# Substitutions in a minibinder against a DUF600 domain-containing protein

A methionine flanked by two glycines on each side marks the binding site on this target, a DUF600 domain-containing protein from Comamonadaceae. All complexes here were modelled, and every effect on binding was computed from them rather than measured.

Target sequence: MGHFDELLPQAGDLLTQVLRSALQEIQLPPQWSKLILIGEYDGCGGMGGFAFDAQGKAHAVAPRGGHTLELLEQLAQAMAQDSPTGSPWLACLLRLGSDGRFGAQFEYEDSQRWAITPANRAQRVAEFAAMPV

Starting 75-residue minibinder: VSEKDDKLIKKKLYKILKKDSKNWSDKASGKERKEPLDAIQKLVDGYKLIDKKGNVVVVGVETPDYAFRVKIKLN

Predicted starting complex, target first:
């Protein structure tokens, strides 16, 4: 799992906890293959995304509790401590495969880089469907 | 939640759902399309309270095609 090689251990551990909590708080479709979650942080956490099933169909999902968002906030704060400017990221893209592979990207400047809205949903689904874990 | 809290929650959700506002405009005319904005307002008006701990709430919207959760500090 070389995708995390640049994260400090604390942030890597928190990211794993976010993903674990999301799996517990999200009602996933049967035989899902890929989960794409967009996290947002502006002092408080937000999250939404898509689970893709074995036929490639996208299912809108979000965590059904507060624990994943609390962990997401902790991740943002921990990574802000490690950043050159002391600023947290504004958005993250989390990818999780049913085979246990995962990856993450973080955006420090454009809060709308991966934003999913009702208007752009179809475009985002196509983009995320083509994205490897 | 109080009426003031309800209005705050709806205002924040609307702002989040209207992100990337250029997708809400008709490129030919440059005017905002009414139907997408009405759809956002319907989602916002039907938000669900997921959790509340003190002055912090977790709220969200959910349809078969769109799901989002966010924490909001009420004061």

In the starting model, binder strand 3 paired with the target backbone at G45 and that methionine, M47. Helices 1 and 2 lay against the target loop around P118. Below, target residues are labelled as such, and all others are the binder's. Each candidate was built from and compared with the reference, the best design up to that point.

## D20→H, N23→Y and F68→I

In helix 1, D20 made a backbone hydrogen bond to target Q112, and N23 grazed target A119 and N120. F68, in strand 3, rested on target E40, G46 and M47. Bearing these substitutions, the binder was predicted to bind far less strongly.

H20 hydrogen-bonded to target E40, but K19 lost its salt bridge there. Y23 found no stable partner, and I68 only skimmed the target strand. Losing the aromatic ring over that strand plausibly hurt, although no substitution was isolated.

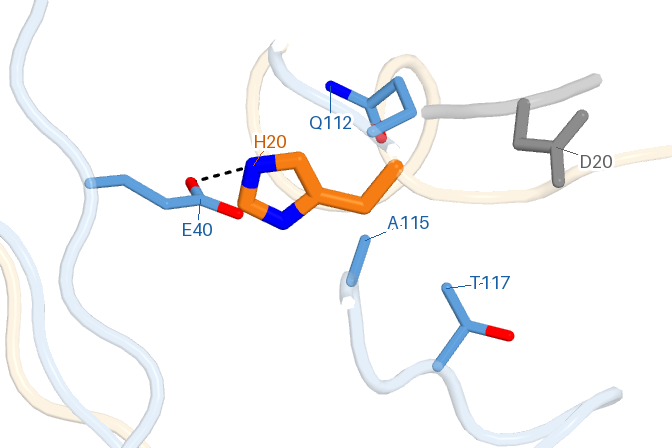
D20→H near target E40, Q112, A115 and T117, with the old binder overlaid on the new pose, the old side chain gray, the new one orange and target residues blue. Throughout, dashed lines are the polar contacts of just the one model drawn; the text goes by what most predictions agree on, which may be fewer bonds.

## L17→V

L17, in helix 1, leaned on target P118. With valine applied, predicted binding stayed flat. V17 reached the same proline, so a smaller hydrophobic side chain apparently sufficed.

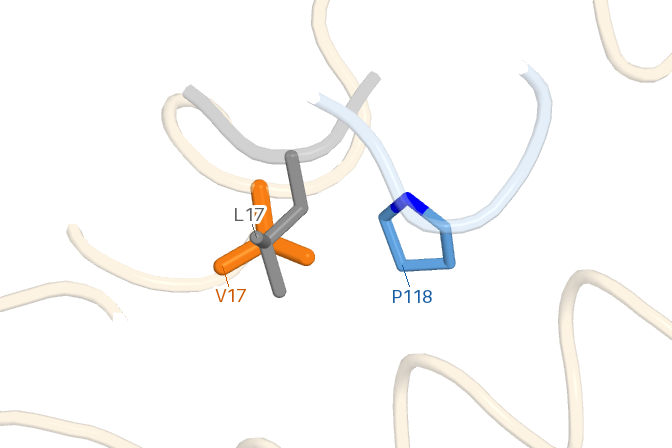
L17→V beside target P118.

## N23→K

This candidate changed only N23, the helix 1 residue grazing target A119 and N120. The predicted direction for binding was upward, and it became the reference.

K23 lay lightly against target D110 and Q112, while K19 gained packing on target A115 and T117. A positive charge near the acidic target D110 probably helped.

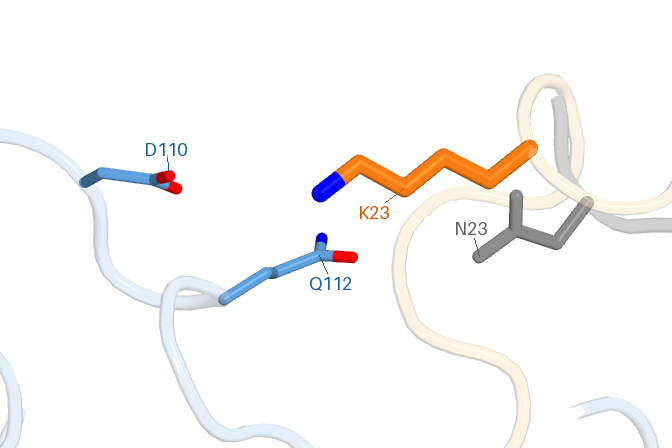
N23→K near target D110 and Q112, with the old binder overlaid on the new pose.

## I40→W

I40, in helix 2, sat against target P118. Once it became tryptophan, the binder was expected to grip more loosely than the reference. W40 covered target T117 and P118, but Y66 lost its hydrogen bond to the backbone of target I116. The bulky indole may have disturbed the neighbouring fit.

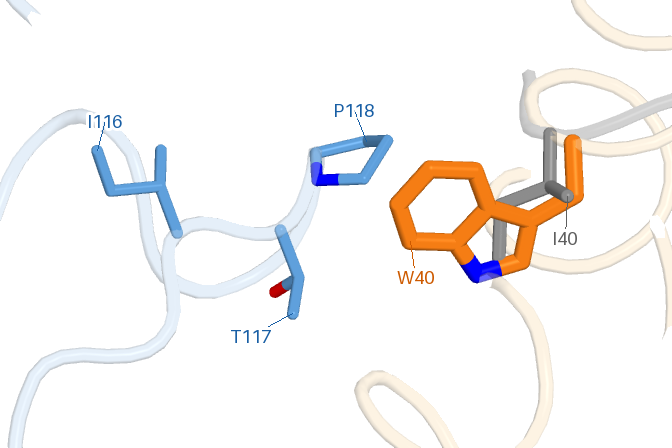
I40→W with target I116, T117 and P118.

## P64→F

P64, in the loop before strand 3, brushed target A60 and R121. Bearing phenylalanine there, the binder was predicted to bind far less strongly. The complex could not be modelled reliably, so contacts offered no explanation, though a stiff aromatic ring may fit this loop poorly.

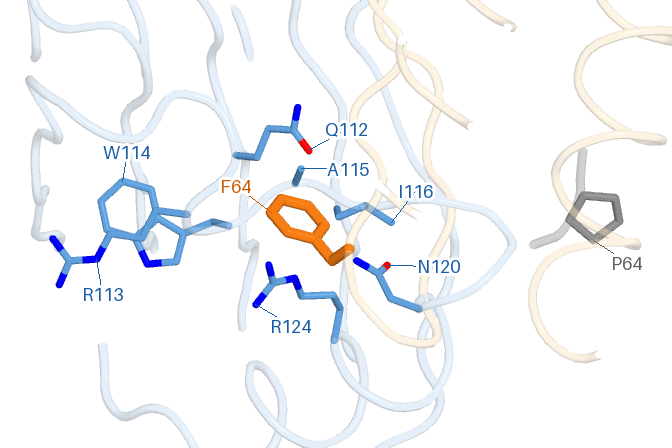
P64→F overlaid on the earlier design's pose, with target Q112 through I116, N120 and R124.

## D20→S

D20, in helix 1, had a backbone hydrogen bond to target Q112. When serine replaced it, computed binding held level. S20 only grazed target Q112 and T117, suggesting that aspartate was dispensable here.

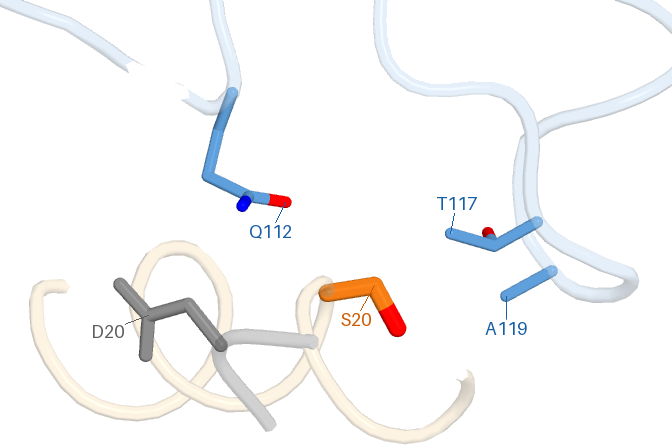
D20→S near target Q112, T117 and A119.

## P64→M

Methionine replaced the loop proline that brushed target A60 and R121. Predicted binding moved in neither direction, and M64 kept both light contacts. Proline itself thus seemed unnecessary, and flexible methionine may have settled where phenylalanine could not.

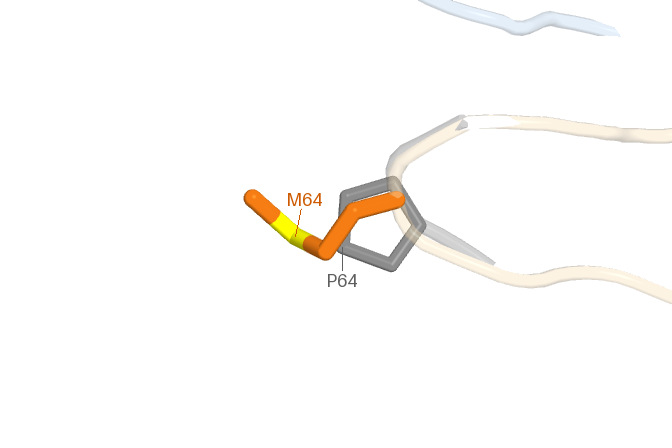
P64→M, with no target residue close enough to draw.

## K19→R, K23→H and A39→L

In helix 1, K19 formed a salt bridge with target E40, and K23 grazed target D110 and Q112. A39, in helix 2, touched target P118. With all three changed, the modelled grip was about as tight as the reference's.

R19 kept the bridge and L39 the proline contact. H23 lay on target A119 and N120 and hydrogen-bonded to target Q123. The new contacts may simply have offset those given up, including K19's packing on target A115 and T117.

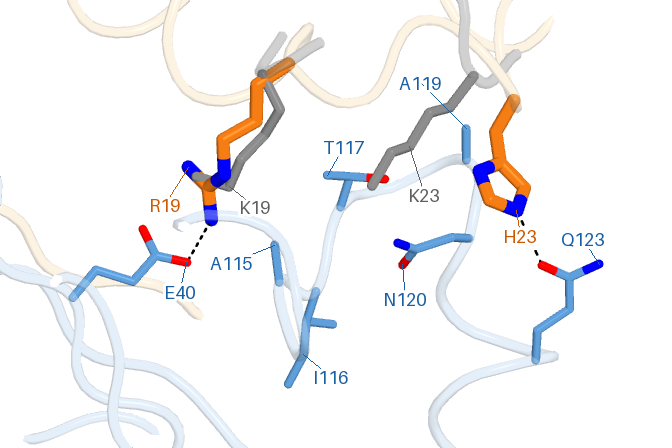
K19→R and K23→H among target residues including E40, A119, N120 and Q123.

## R69→A

R69, in strand 3, paired with the backbone of target M47, lay against target A62 and P63, and hydrogen-bonded to the latter's backbone. Bearing alanine instead, the binder was predicted to bind more strongly, and this became the reference.

A69 retained the strand pairing and packing on target P63. I50 gained contact with target R64, and P64 a backbone hydrogen bond with target A60. R69 had been near target R64 in the starting model, so relief of charge repulsion or crowding was a likely reason.

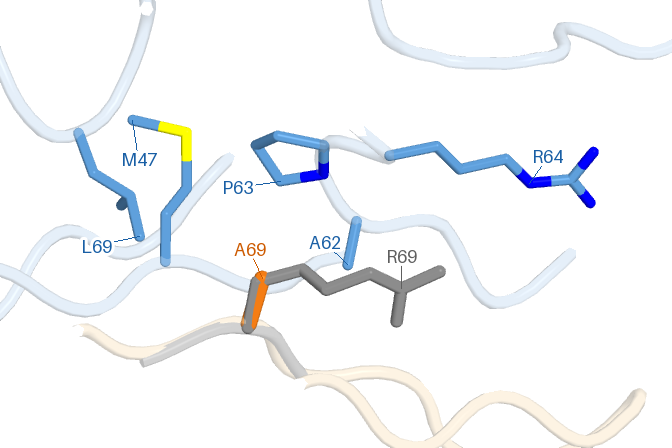
R69→A with target M47, A62, P63, R64 and L69.

## D51→E

D51, in strand 1, had no consistent target partner. With glutamate applied, predicted binding stayed flat. The longer side chain just reached target G66, apparently too lightly to matter.

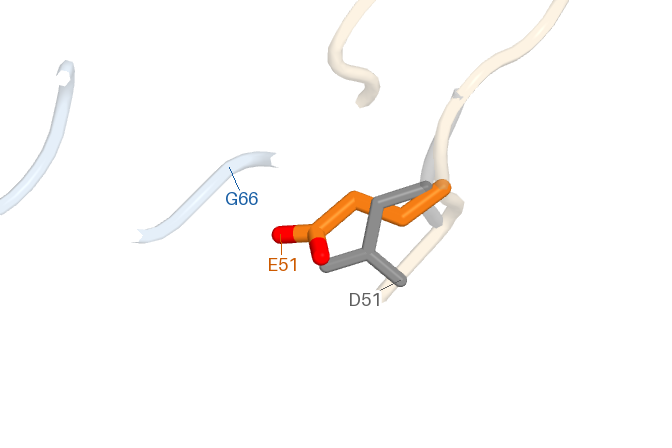
D51→E near target G66.

## W24→E

W24, in helix 1, rested on target A119. The prediction for glutamate showed no real shift in binding. E24 lay against target N120 instead, suggesting that this position did not require a large aromatic.

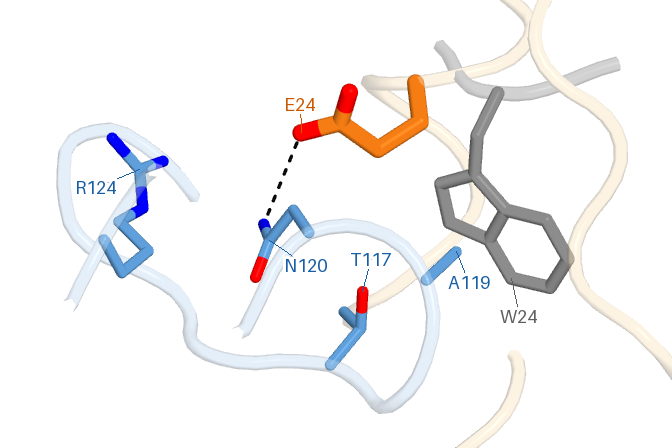
W24→E with target T117, A119, N120 and R124.

## V1→I, D20→Q and F68→Y

The terminal V1 had no lasting target contact, D20 met target Q112, and F68 covered target E40, G46 and M47. Once all three were replaced, the binder was expected to grip about as tightly as the reference.

I1 remained unengaged. Q20 and Y68 both hydrogen-bonded to target E40, while K19 moved its salt bridge to target D42. Y68 still covered target G46 and M47, consistent with the ring being the useful feature.

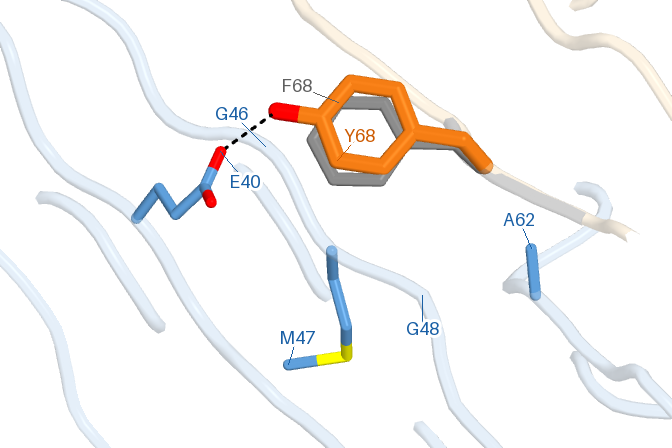
F68→Y with target E40, G46, M47, G48 and A62.

## P36→M

P36, in helix 2, touched target A119. Bearing methionine there, the binder had essentially unchanged predicted strength. M36 reached target P118 as well, but A39 lost that contact, so packing seemed mostly redistributed.

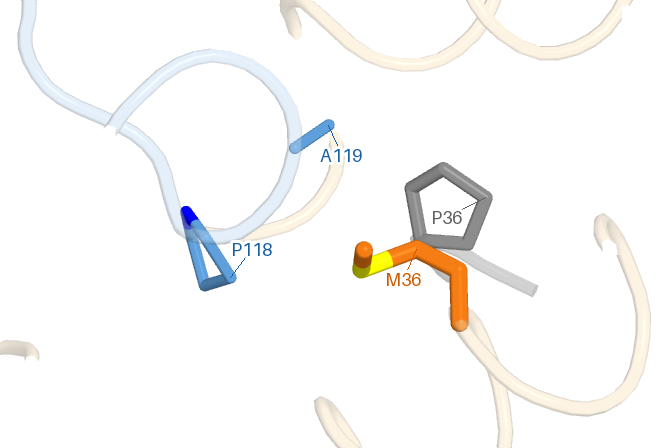
P36→M beside target P118 and A119.

## K23→E, E62→R and D65→P

All three old residues formed salt bridges in the reference: K23 in helix 1 with target D110, E62 in strand 2 with target R64, and loop residue D65 with target R121. With these substitutions applied, computed binding fell steeply.

All three bridges disappeared. E23 hydrogen-bonded to target T117, R62 put a positive charge beside target R64, and P65 touched target R121 without the former backbone hydrogen bond. Lost charge complementarity was the probable cause, though each substitution's share was unresolved.

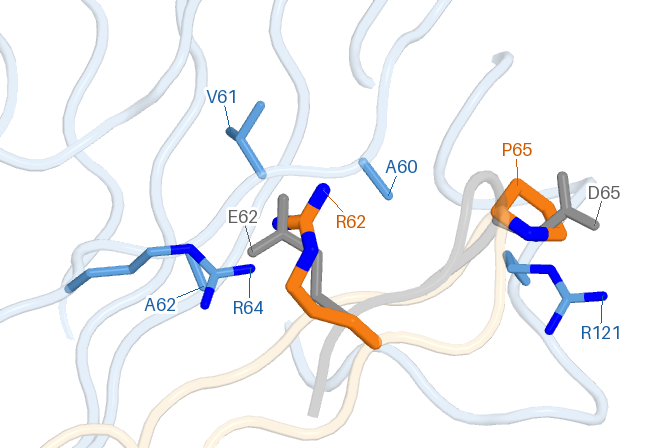
D65→P and E62→R with target A60, V61, A62, R64 and R121.

## A69→S

A69, in strand 3, paired with target M47 and touched target P63. For serine, predicted binding went neither up nor down. S69 kept both contacts and added a hydrogen bond to the backbone of target P63. Small size and neutrality seemed to matter more than that bond, which arginine had also made.

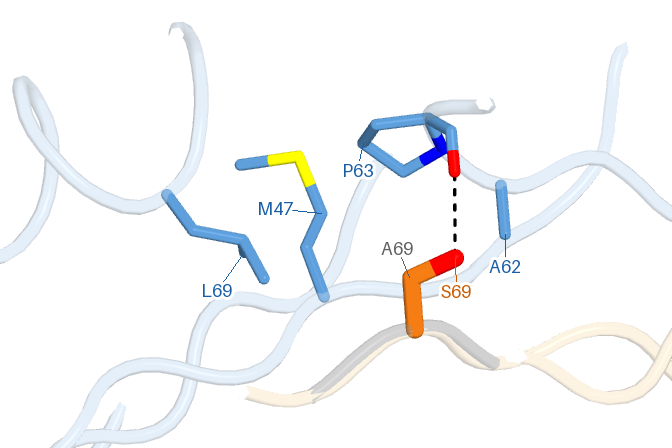
A69→S with target M47, A62, P63 and L69.

## W24→E, S25→L and D51→E

W24 rested on target A119, while its helix 1 neighbour S25 and strand 1's D51 lacked stable target contacts. Once all three were changed, the binder was predicted to grip more tightly, and it became the reference.

E24 hydrogen-bonded to target T117 and N120, E51 grazed target G66, and L25 found no target partner. K22 gained a backbone hydrogen bond to target Q112, while K19 lost its bridge to target E40. Each glutamate had been neutral alone. Leucine, which favors helices, may have helped position helix 1, but it was never tested separately.

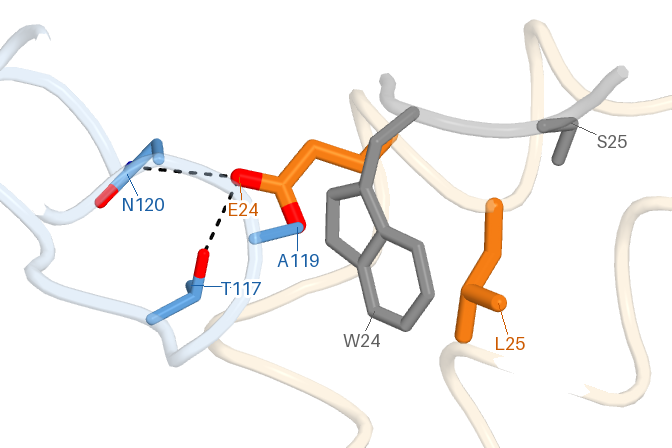
W24→E and S25→L with target T117, A119 and N120.

## V1→I, P36→I and T63→N

Neither V1 nor helix 2's P36 steadily touched the target in this reference, and T63, in strand 2, skimmed target A60. Bearing these substitutions, the binder was predicted to bind with similar strength.

I1 and N63 behaved like their predecessors. I36 gained packing on target A119 while E24 lost its hydrogen bond to target T117, possibly an even trade.

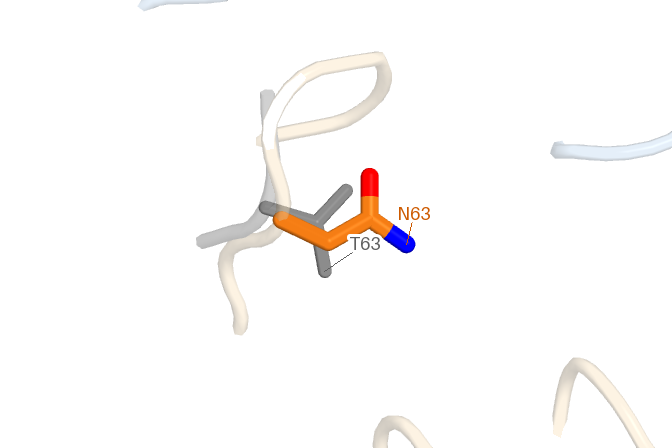
T63→N, with no target residue near enough to show.

## K19→R

K19, in helix 1, now formed a salt bridge with target D42. With arginine applied, computed binding stayed flat. R19 bridged both target E40 and D42, but an extra exposed ion pair may barely repay the cost of displacing water.

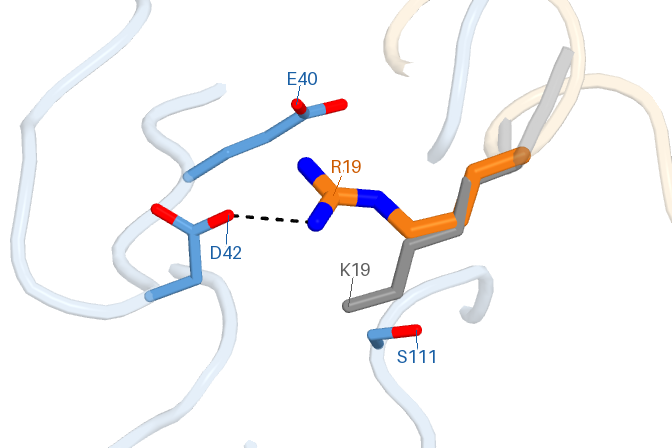
K19→R with target E40, D42 and S111.

## What this target wants from a binder

The best design carried N23→K, W24→E, S25→L, D51→E and R69→A. It ranked far above the start in predicted binding, with a confidently modelled interface.

Final sequence: VSEKDDKLIKKKLYKILKKDSKKELDKASGKERKEPLDAIQKLVDGYKLIEKKGNVVVVGVETPDYAFAVKIKLN

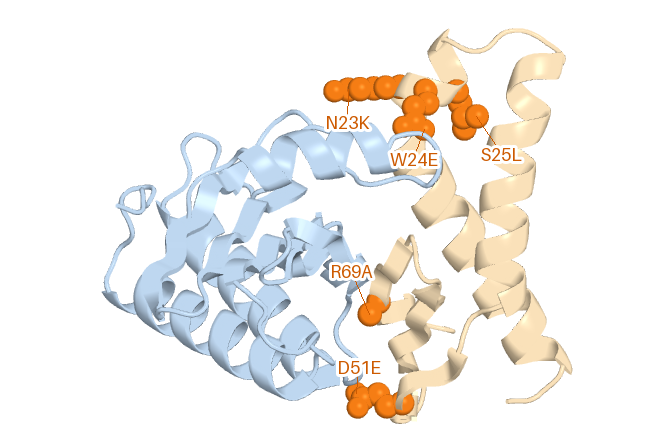
The whole final complex, with the target pale blue, the binder pale orange and side chains that differ from the start as orange spheres.

The predictions favored a binder strand paired with target M47 and G45 through positions 69 and 71. Position 69 did best small and uncharged, as alanine or serine. Position 68 appeared to suit phenylalanine or tyrosine over the glycine-rich strand, although that evidence came from combined substitutions. Y66, never varied, joined A39 and L43 in packing around target P118.

Around this core, the models favored complementary charges: K23 for target D110, E62 for target R64, D65 for target R121, K71 for target E73, and lysine or arginine at 19 for target D42. Glutamate at 24 hydrogen-bonded to the target loop, but accompanied a predicted gain only alongside L25 and E51.

The predictions disfavored tryptophan at 40, phenylalanine at 64, arginine near target R64, and breaking several salt bridges together. Extra peripheral contacts alone seldom improved predicted binding.